Designing a nanobody against an Evansella HPr family protein

The target is an HPr family phosphocarrier protein from Evansella. The site spans two helical stretches and nearby loops, combining a small hydrophobic patch with polar and acidic side chains.

Target sequence, which may be one domain of the protein: MKEKTIIIPEPGLHPEAVSNLVQLAGTYVSSLTISYHGKTVDLKSILGVLSLGIPAGTEIKIIADGEDETDALENIADYFNKQKSA

Starting nanobody (VHH) sequence: EVQLVESGGGLVQAGGSLRLSCAASGSIAGINAIGWYRQAPGKQRVVVASILSNGFIIYSNSVKGRFTISRDNAKNTVYLQMNSLKPEDTAVYYCWLRDSFNRDYWGQGTQVTVSS

The two are predicted to dock like this:
Amino acid sequence: MKEKTIIIPEPGLHPEAVSNLVQLAGTYVSSLTISYHGKTVDLKSILGVLSLGIPAGTEIKIIADGEDETDALENIADYFNKQKSA
Amino acid sequence: EVQLVESGGGLVQAGGSLRLSCAASGSIAGINAIGWYRQAPGKQRVVVASILSNGFIIYSNSVKGRFTISRDNAKNTVYLQMNSLKPEDTAVYYCWLRDSFNRDYWGQGTQVTVSS
Repeated sequence: MKEKTIIIPEPGLHPEAVSNLVQLAGTYVSSLTISYHGKTVDLKSILGVLSLGIPAGTEIKIIADGEDETDALENIADYFNKQKSA
Repeated sequence: EVQLVESGGGLVQAGGSLRLSCAASGSIAGINAIGWYRQAPGKQRVVVASILSNGFIIYSNSVKGRFTISRDNAKNTVYLQMNSLKPEDTAVYYCWLRDSFNRDYWGQGTQVTVSS
């Protein structure tokens, strides 16, 4: 099990960004959860992630547990970094 | 019904190259993701490379810089160019497609064996 802290870039986790994130998370066999202000939800659930209402600039934690946990965390972090550069 | 047919696997020496192809056929309404997974003995089937519907491409860290995924949208065909192959790349490679209803389709698998 591994975890990684990510700062949510502008413009935050609006519905399209959540859909893209959930789609990316769904490629990994590892369990993936997102933690925000003591709430944890399944990162592979679009409704779960939307329910958090996470604004830009917010620190969140992603927890991965499984055979591809390292790949999942690194690619998810890279995904957010590429969004900043775009 | 969506059908996936893989080709291009085989036995190759370390440092060698292989190119996998996967042709998707049938009634494909939309593609949320398409790519390649592999399963080594005693391991789970895990993603090697995938193209998401938004154009984002992922690679397993173990294959970055050595493998390249590409797609021919006109033919609904996805390719995996595998260079600088290592014995740890030995696995059954599966073509995978997730449609717009998030249903998963898998090919039969093709064996890739990399000898030292």

Residues are numbered sequentially along each chain, not by an antibody scheme. All structures and all shifts in binding described here come from computation, and none has been checked by experiment.

In the starting model, the binder's CDR2 residues Leu52, Phe56 and Ile58 gather around target Leu24, while its framework lies against target Thr27, Tyr28 and the acidic stretch from Glu67 to Glu74. Every change is made in the binder, and each mutant is compared with the baseline, the best design so far.

1. Q: What do Ser53Glu and Phe56Ser, both in CDR2, do together? A: The pair is predicted to be neutral, and the baseline stays. Glu53 keeps the hydrogen bond that serine makes to target Gln23. Ser56 has no steady contact, whereas phenylalanine rests against target Leu24, Tyr79 and Lys82. The aromatic ring may be dispensable, although one change could be offsetting the other.

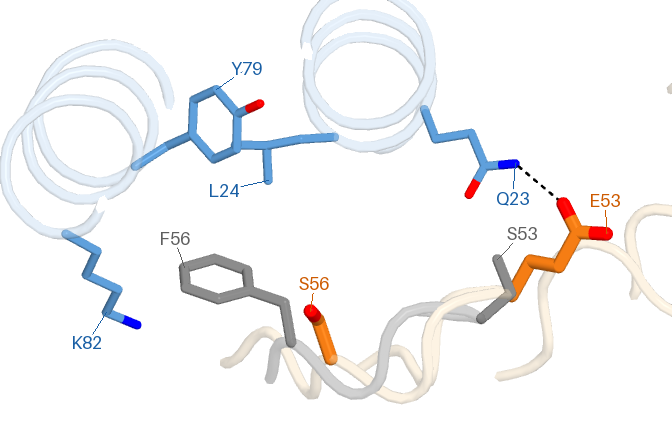
Ser53Glu and Phe56Ser, with old side chains in gray, new ones in orange, and target Gln23, Leu24, Tyr79 and Lys82 in blue. In every panel, a dashed line is a polar contact in that particular model; the discussion ignores those that don't recur across predictions.

2. Q: How does the CDR2 pair Ser50Asp and Ser53Gly fare? A: It is strongly disfavored by the calculation and is dropped. In the baseline, Ser50 grazes target Thr27 and Ser53 hydrogen-bonds to target Gln23. The mutant cannot be placed reliably on the target, so its contacts are unknown. Burying a charge beside Thr27 could be costly, but this mutant does not separate the two changes.

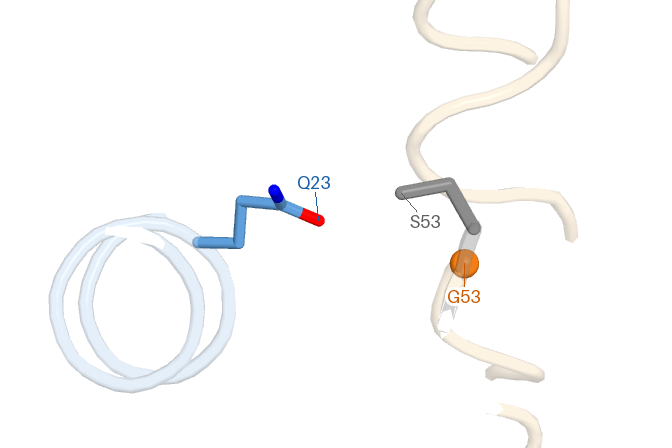
Ser53Gly beside target Gln23.

3. Q: What follows from Phe56Tyr in CDR2 with Arg98Met in CDR3? A: This mutant is predicted to bind more weakly. Tyr56 still lies against target Tyr79 and Lys82 and adds a hydrogen bond to the Tyr79 backbone, but it leaves target Leu24. Met98 cannot replace arginine's hydrogen bond to the backbone of target Gly26, and only brushes that residue and Gln23. Either loss might outweigh the new bond.

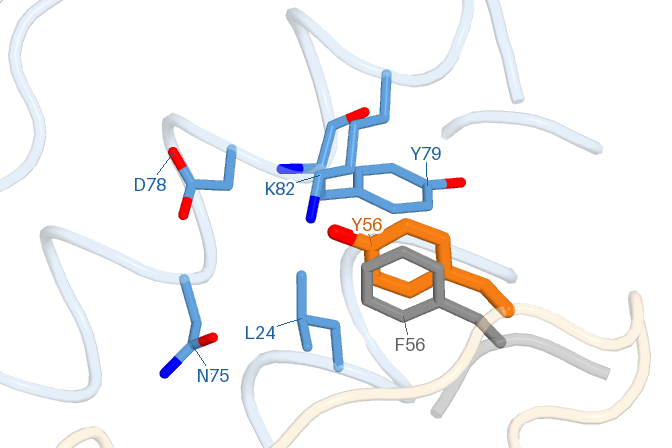
Phe56Tyr with target Leu24, Asn75, Asp78, Tyr79 and Lys82.

4. Q: What does Ser53Gln do by itself? A: Predicted binding is about the same, so serine stays. The longer glutamine loses the hydrogen bond to target Gln23 and finds no lasting partner. That bond apparently contributes little, as often happens when water can satisfy the same polar groups.

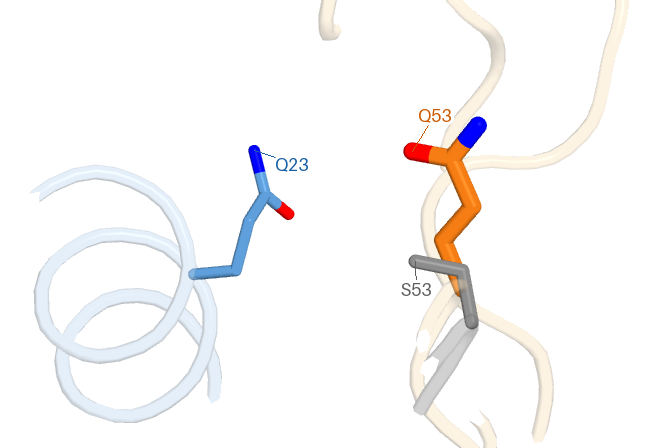
Ser53Gln next to target Gln23.

5. Q: What happens with Asn32Arg in CDR1 and Ser50Phe in CDR2? A: Much weaker binding is predicted. The baseline's Asn32 bonds to target Gln23 through its backbone, and Ser50 sits just within reach of target Thr27. Both replacements are far bulkier and may crowd this helix, but the mutant yields no dependable model in which to check that idea.

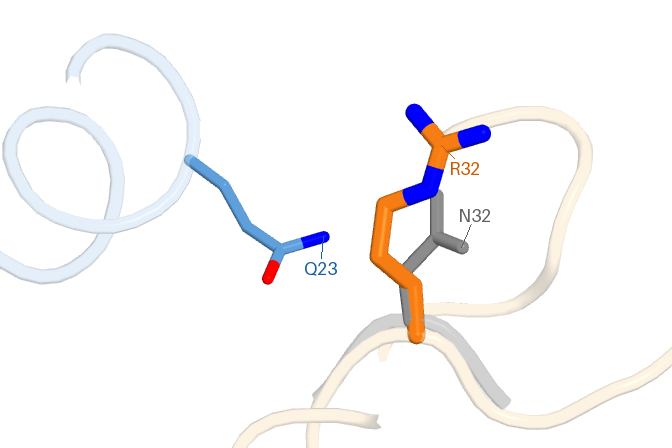
Asn32Arg, overlaid on the baseline's pose, near target Gln23.

6. Q: How does the calculation treat Asn32Asp with the CDR2 change Ile58Lys? A: It strongly disfavors them, and the binder's placement becomes uncertain. Ile58 ordinarily covers target Leu24, Thr27 and Tyr28, so lysine would bring a charge to a largely nonpolar contact. Aspartate would add another near target Gln23. Either could be responsible.

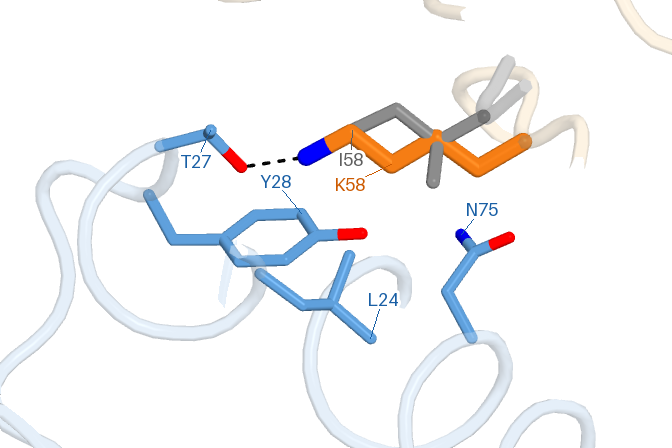
Ile58Lys among target Leu24, Thr27, Tyr28 and Asn75.

7. Q: What is the effect of Ser50Lys together with Ser53Ala? A: The pair is predicted to be highly deleterious. Lys50 presses against target Thr27 and hydrogen-bonds to it and to the Gln23 backbone. Position 53 trades its bond to Gln23 for one from its own backbone to target Asn20. The whole binder shifts, bringing its Leu52 to Asn20 and its Arg98 to Gln23. Meanwhile, framework Tyr37 loses its bond to the Thr27 backbone, and at target Glu67 both the packing of binder Lys43 and the backbone bond of binder Gln44 disappear. The new contacts seem a poor exchange for these framework anchors.

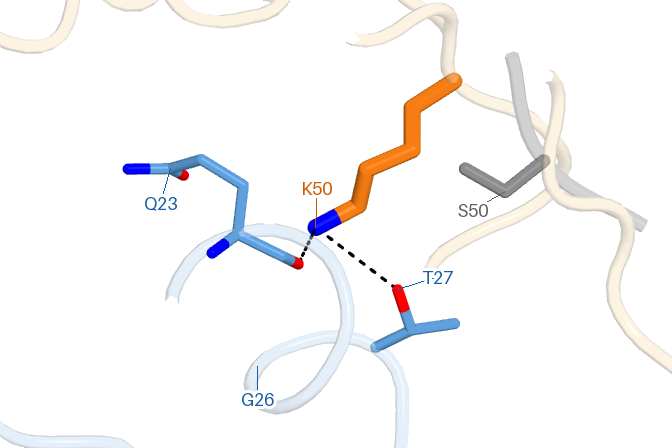
Ser50Lys with target Gln23, Gly26 and Thr27.

8. Q: What comes of Asn54Ser alone, in CDR2? A: The calculation has no real preference, and the baseline stands. Asparagine skims target Asn20 and Tyr79, while the shorter serine skims only Asn20. With so little contact at stake, swapping one small polar residue for another plausibly matters little.

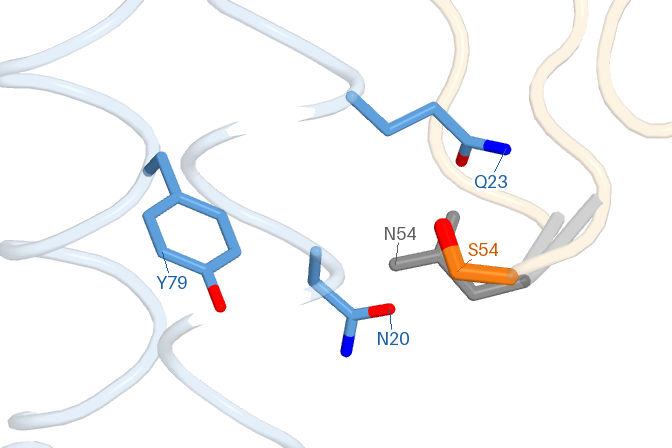
Asn54Ser near target Asn20, Gln23 and Tyr79.

9. Q: And Asn54Asp combined with Ile58Asn? A: This combination is predicted to be neutral and is not kept. Asp54 settles against target Asn20 and hydrogen-bonds to target Tyr79. Asn58 retains contact with target Leu24, but exchanges isoleucine's packing at Thr27 and Tyr28 for packing at Asn75 and hydrogen bonds to Tyr28 and Asn75. The added bonds may only repay the cost of stripping water from these polar groups.

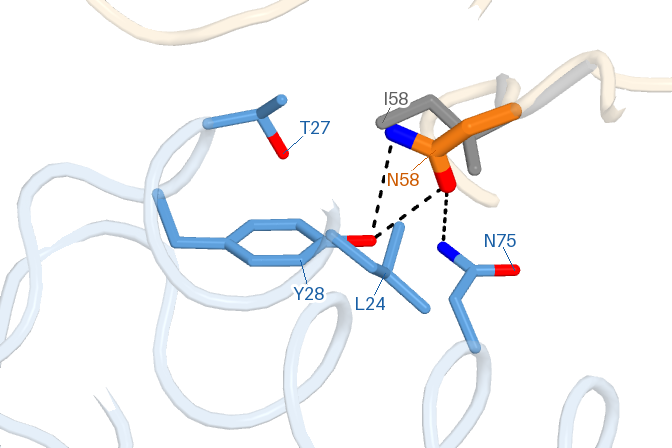
Ile58Asn with target Leu24, Thr27, Tyr28 and Asn75.

10. Q: How do Ser50Arg and Leu52Tyr, both in CDR2, compare with the baseline? A: The mutant is predicted to bind far more weakly, and no trustworthy complex emerges. In the baseline, Leu52 fits against target Gln23 and Leu24, with little Ser50 near target Thr27. Enlarging both side chains may keep CDR2 from seating on the helix.

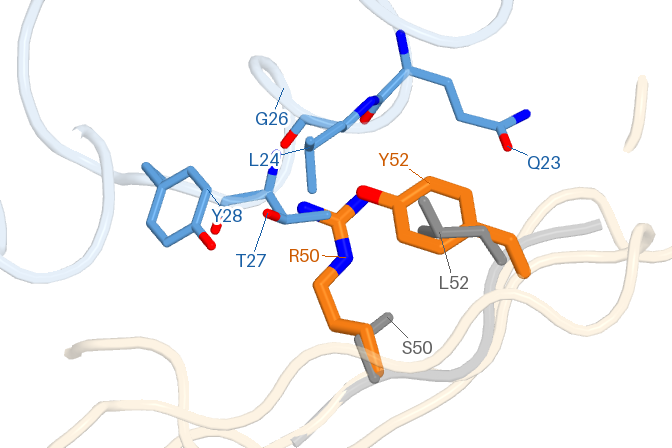
Ser50Arg and Leu52Tyr, overlaid on the baseline's pose, with target Gln23, Leu24, Gly26, Thr27 and Tyr28.

11. Q: What if Phe56Tyr is paired with Arg98His? A: The calculation disfavors this pair. Tyr56 meets target Tyr79 and Lys82 but again loses Leu24, and His98 makes no lasting contact in place of arginine's bond to target Gly26. Both Phe56Tyr mutants also replace Arg98, so the cost cannot be assigned to either position.

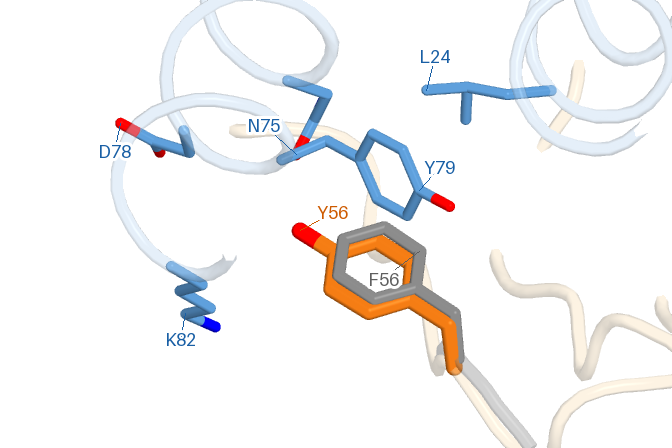
Phe56Tyr alongside target Leu24, Asn75, Asp78, Tyr79 and Lys82.

12. Q: What happens with Phe56Leu in CDR2 and Ser100Pro in CDR3? A: The mutant is predicted to bind more tightly and becomes the baseline, carrying both changes forward. Leu56 keeps target Leu24 while releasing Tyr79 and Lys82. Elsewhere, binder Val46 exchanges target Glu67 for Val29, and binder Tyr59 loses its backbone bond to target Asn75. Neither serine nor proline at 100 steadily touches the target. The contacts alone do not explain the gain: leucine may suit the patch better, or proline may stiffen CDR3.

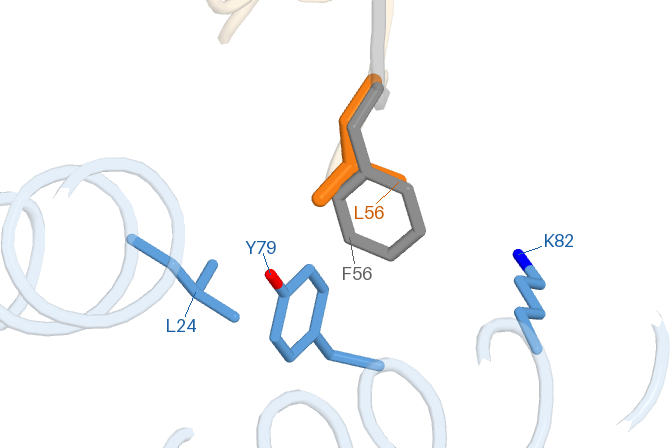
Phe56Leu with target Leu24, Tyr79 and Lys82.

13. Q: On this baseline, what do Asn32Asp and Leu52Tyr do? A: They are predicted to be severely deleterious, leaving the bound arrangement unresolved. Aspartate introduces a charge near target Gln23, and tyrosine puts a broad ring where leucine meets target Gln23 and Leu24. Each change has already appeared in another strongly disfavored pair, which casts suspicion on both without isolating either.

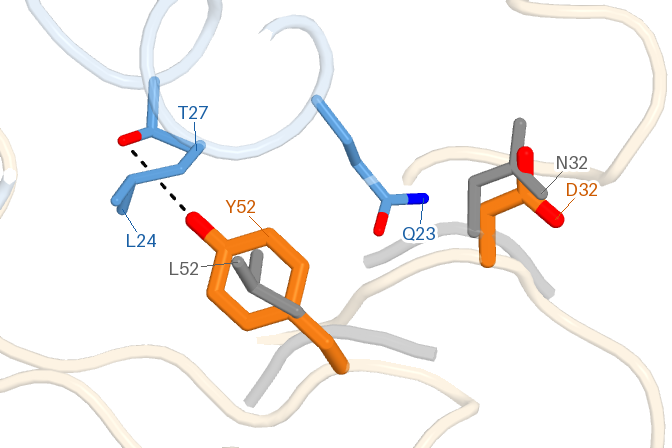
Asn32Asp and Leu52Tyr beside target Gln23, Leu24 and Thr27.

14. Q: How does Ser50His fare alongside Leu56Asp? A: Weaker binding is predicted, so neither is kept. His50 makes fuller contact with target Thr27 than serine does, but Asp56 abandons target Leu24 and merely grazes Lys82. Binder Leu52 and Ile58 also lose Leu24, and Ile58 leaves Thr27 for target Asn75. The breakup of this hydrophobic cluster is a likely cause, whichever change sets it off.

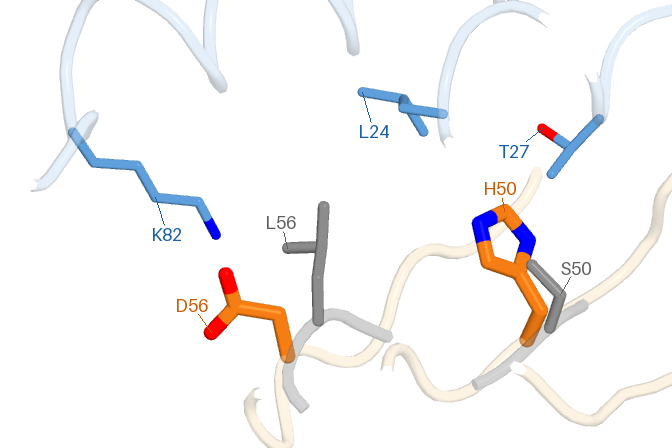
Ser50His and Leu56Asp with target Leu24, Thr27 and Lys82.

15. Q: What does Ser53Gly do on its own? A: It is predicted to be neutral, and serine remains. The bond to target Gln23 vanishes, binder Val46 returns from target Val29 to Glu67, and binder Tyr59 regains its backbone bond to target Asn75. This tolerance points to Ser50Asp as the main problem in mutant 2, although the baseline has changed since then.

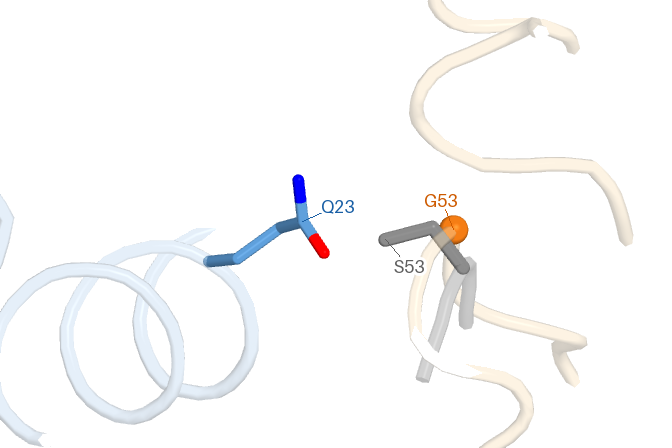
Ser53Gly shown with target Gln23.

16. Q: What results from the CDR2 changes Leu52Lys and Asn54Arg? A: They are heavily disfavored by the calculation, which finds no convincing placement. The baseline's Leu52 lies against target Gln23 and Leu24, while Asn54 scarcely reaches target Asn20. A long, charged residue at 52 may disrupt the nonpolar fit, though arginine at 54 could also contribute.

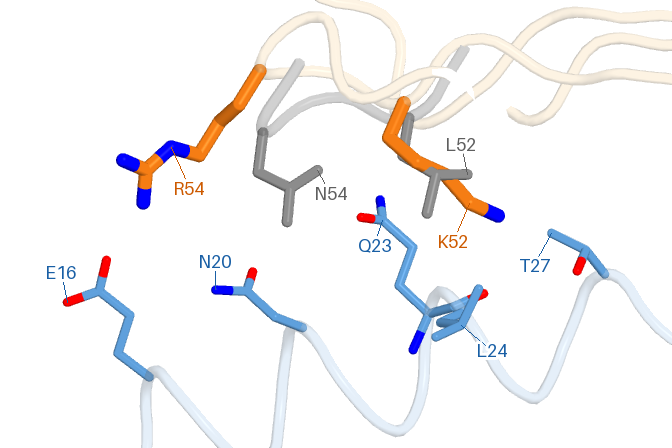
Leu52Lys and Asn54Arg, overlaid on the baseline's pose, with target Glu16, Asn20, Gln23, Leu24 and Thr27.

17. Q: What is the effect of Ile58Val alone? A: It is predicted to be beneficial and joins the baseline. Valine, one carbon smaller, keeps target Leu24 and contacts Asn75 in place of Thr27 and Tyr28. Binder Val47 now reaches Thr27, while the binder's Tyr59 backbone and Lys64 gain hydrogen bonds to Asn75. Trimming the side chain while keeping it nonpolar may let its neighbors settle closer.

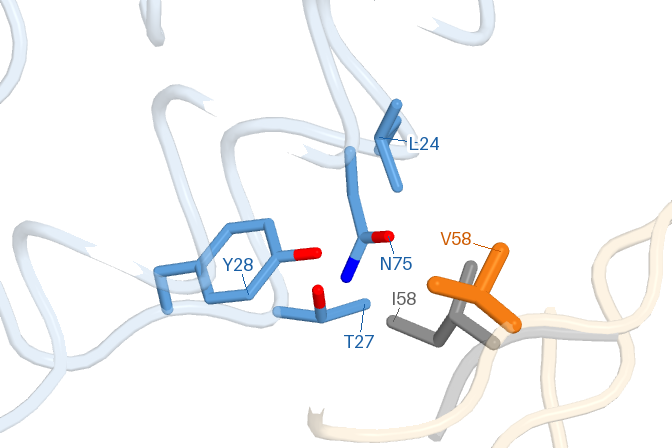
Ile58Val among target Leu24, Thr27, Tyr28 and Asn75.

The best design overall carries Phe56Leu, Ile58Val and Ser100Pro. It is predicted to bind far more tightly than the starting nanobody, and its interface is modelled with confidence.

Final sequence: EVQLVESGGGLVQAGGSLRLSCAASGSIAGINAIGWYRQAPGKQRVVVASILSNGLIVYSNSVKGRFTISRDNAKNTVYLQMNSLKPEDTAVYYCWLRDPFNRDYWGQGTQVTVSS

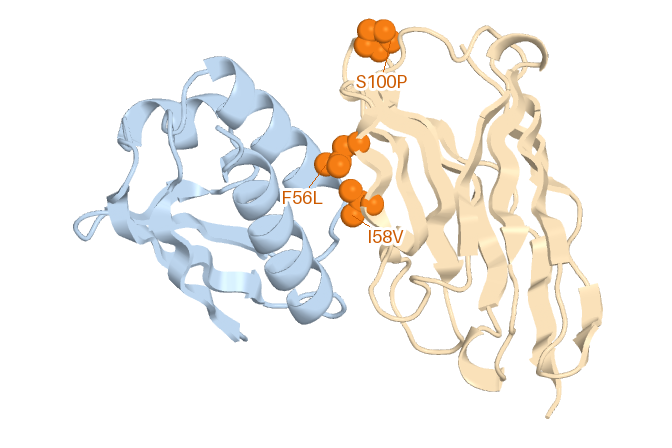
The whole final complex, with the target in pale blue, the binder in pale orange, and the side chains of Phe56Leu, Ile58Val and Ser100Pro as orange spheres.

Against this target, the predictions favor modest aliphatic side chains around its Leu24: leucine at binder positions 52 and 56, and valine at 58. Leu52 and Val58 make that contact in the final model. Only valine's benefit is isolated, since Leu56 arrives with Pro100 and neither is among the final model's main contacts.

The framework carries much of the remaining interface. Binder Tyr37 bonds to the backbone of target Thr27, and binder Val47 covers Thr27 and Tyr28. The binder's Lys43, Gln44 and Val46 meet the target loop at Glu67 and Asp68. Binder Asn61 bonds to target Asp71 and Glu74, while binder Lys64 and the backbone of CDR2 Tyr59 hold target Asn75. No mutant alters these binder residues, so the case for keeping them rests on their modelled contacts.

Binder positions 53 and 54 appear more forgiving: 53 accepts glycine or glutamine, and 54 accepts serine. The predictions favor keeping a small serine at 50, along with Asn32 and Arg98, though all are changed only in pairs. They disfavor combinations that put bulk or charge at 32, 50 or 52, strip the packing from target Leu24, or gain local hydrogen bonds while pulling the framework out of place.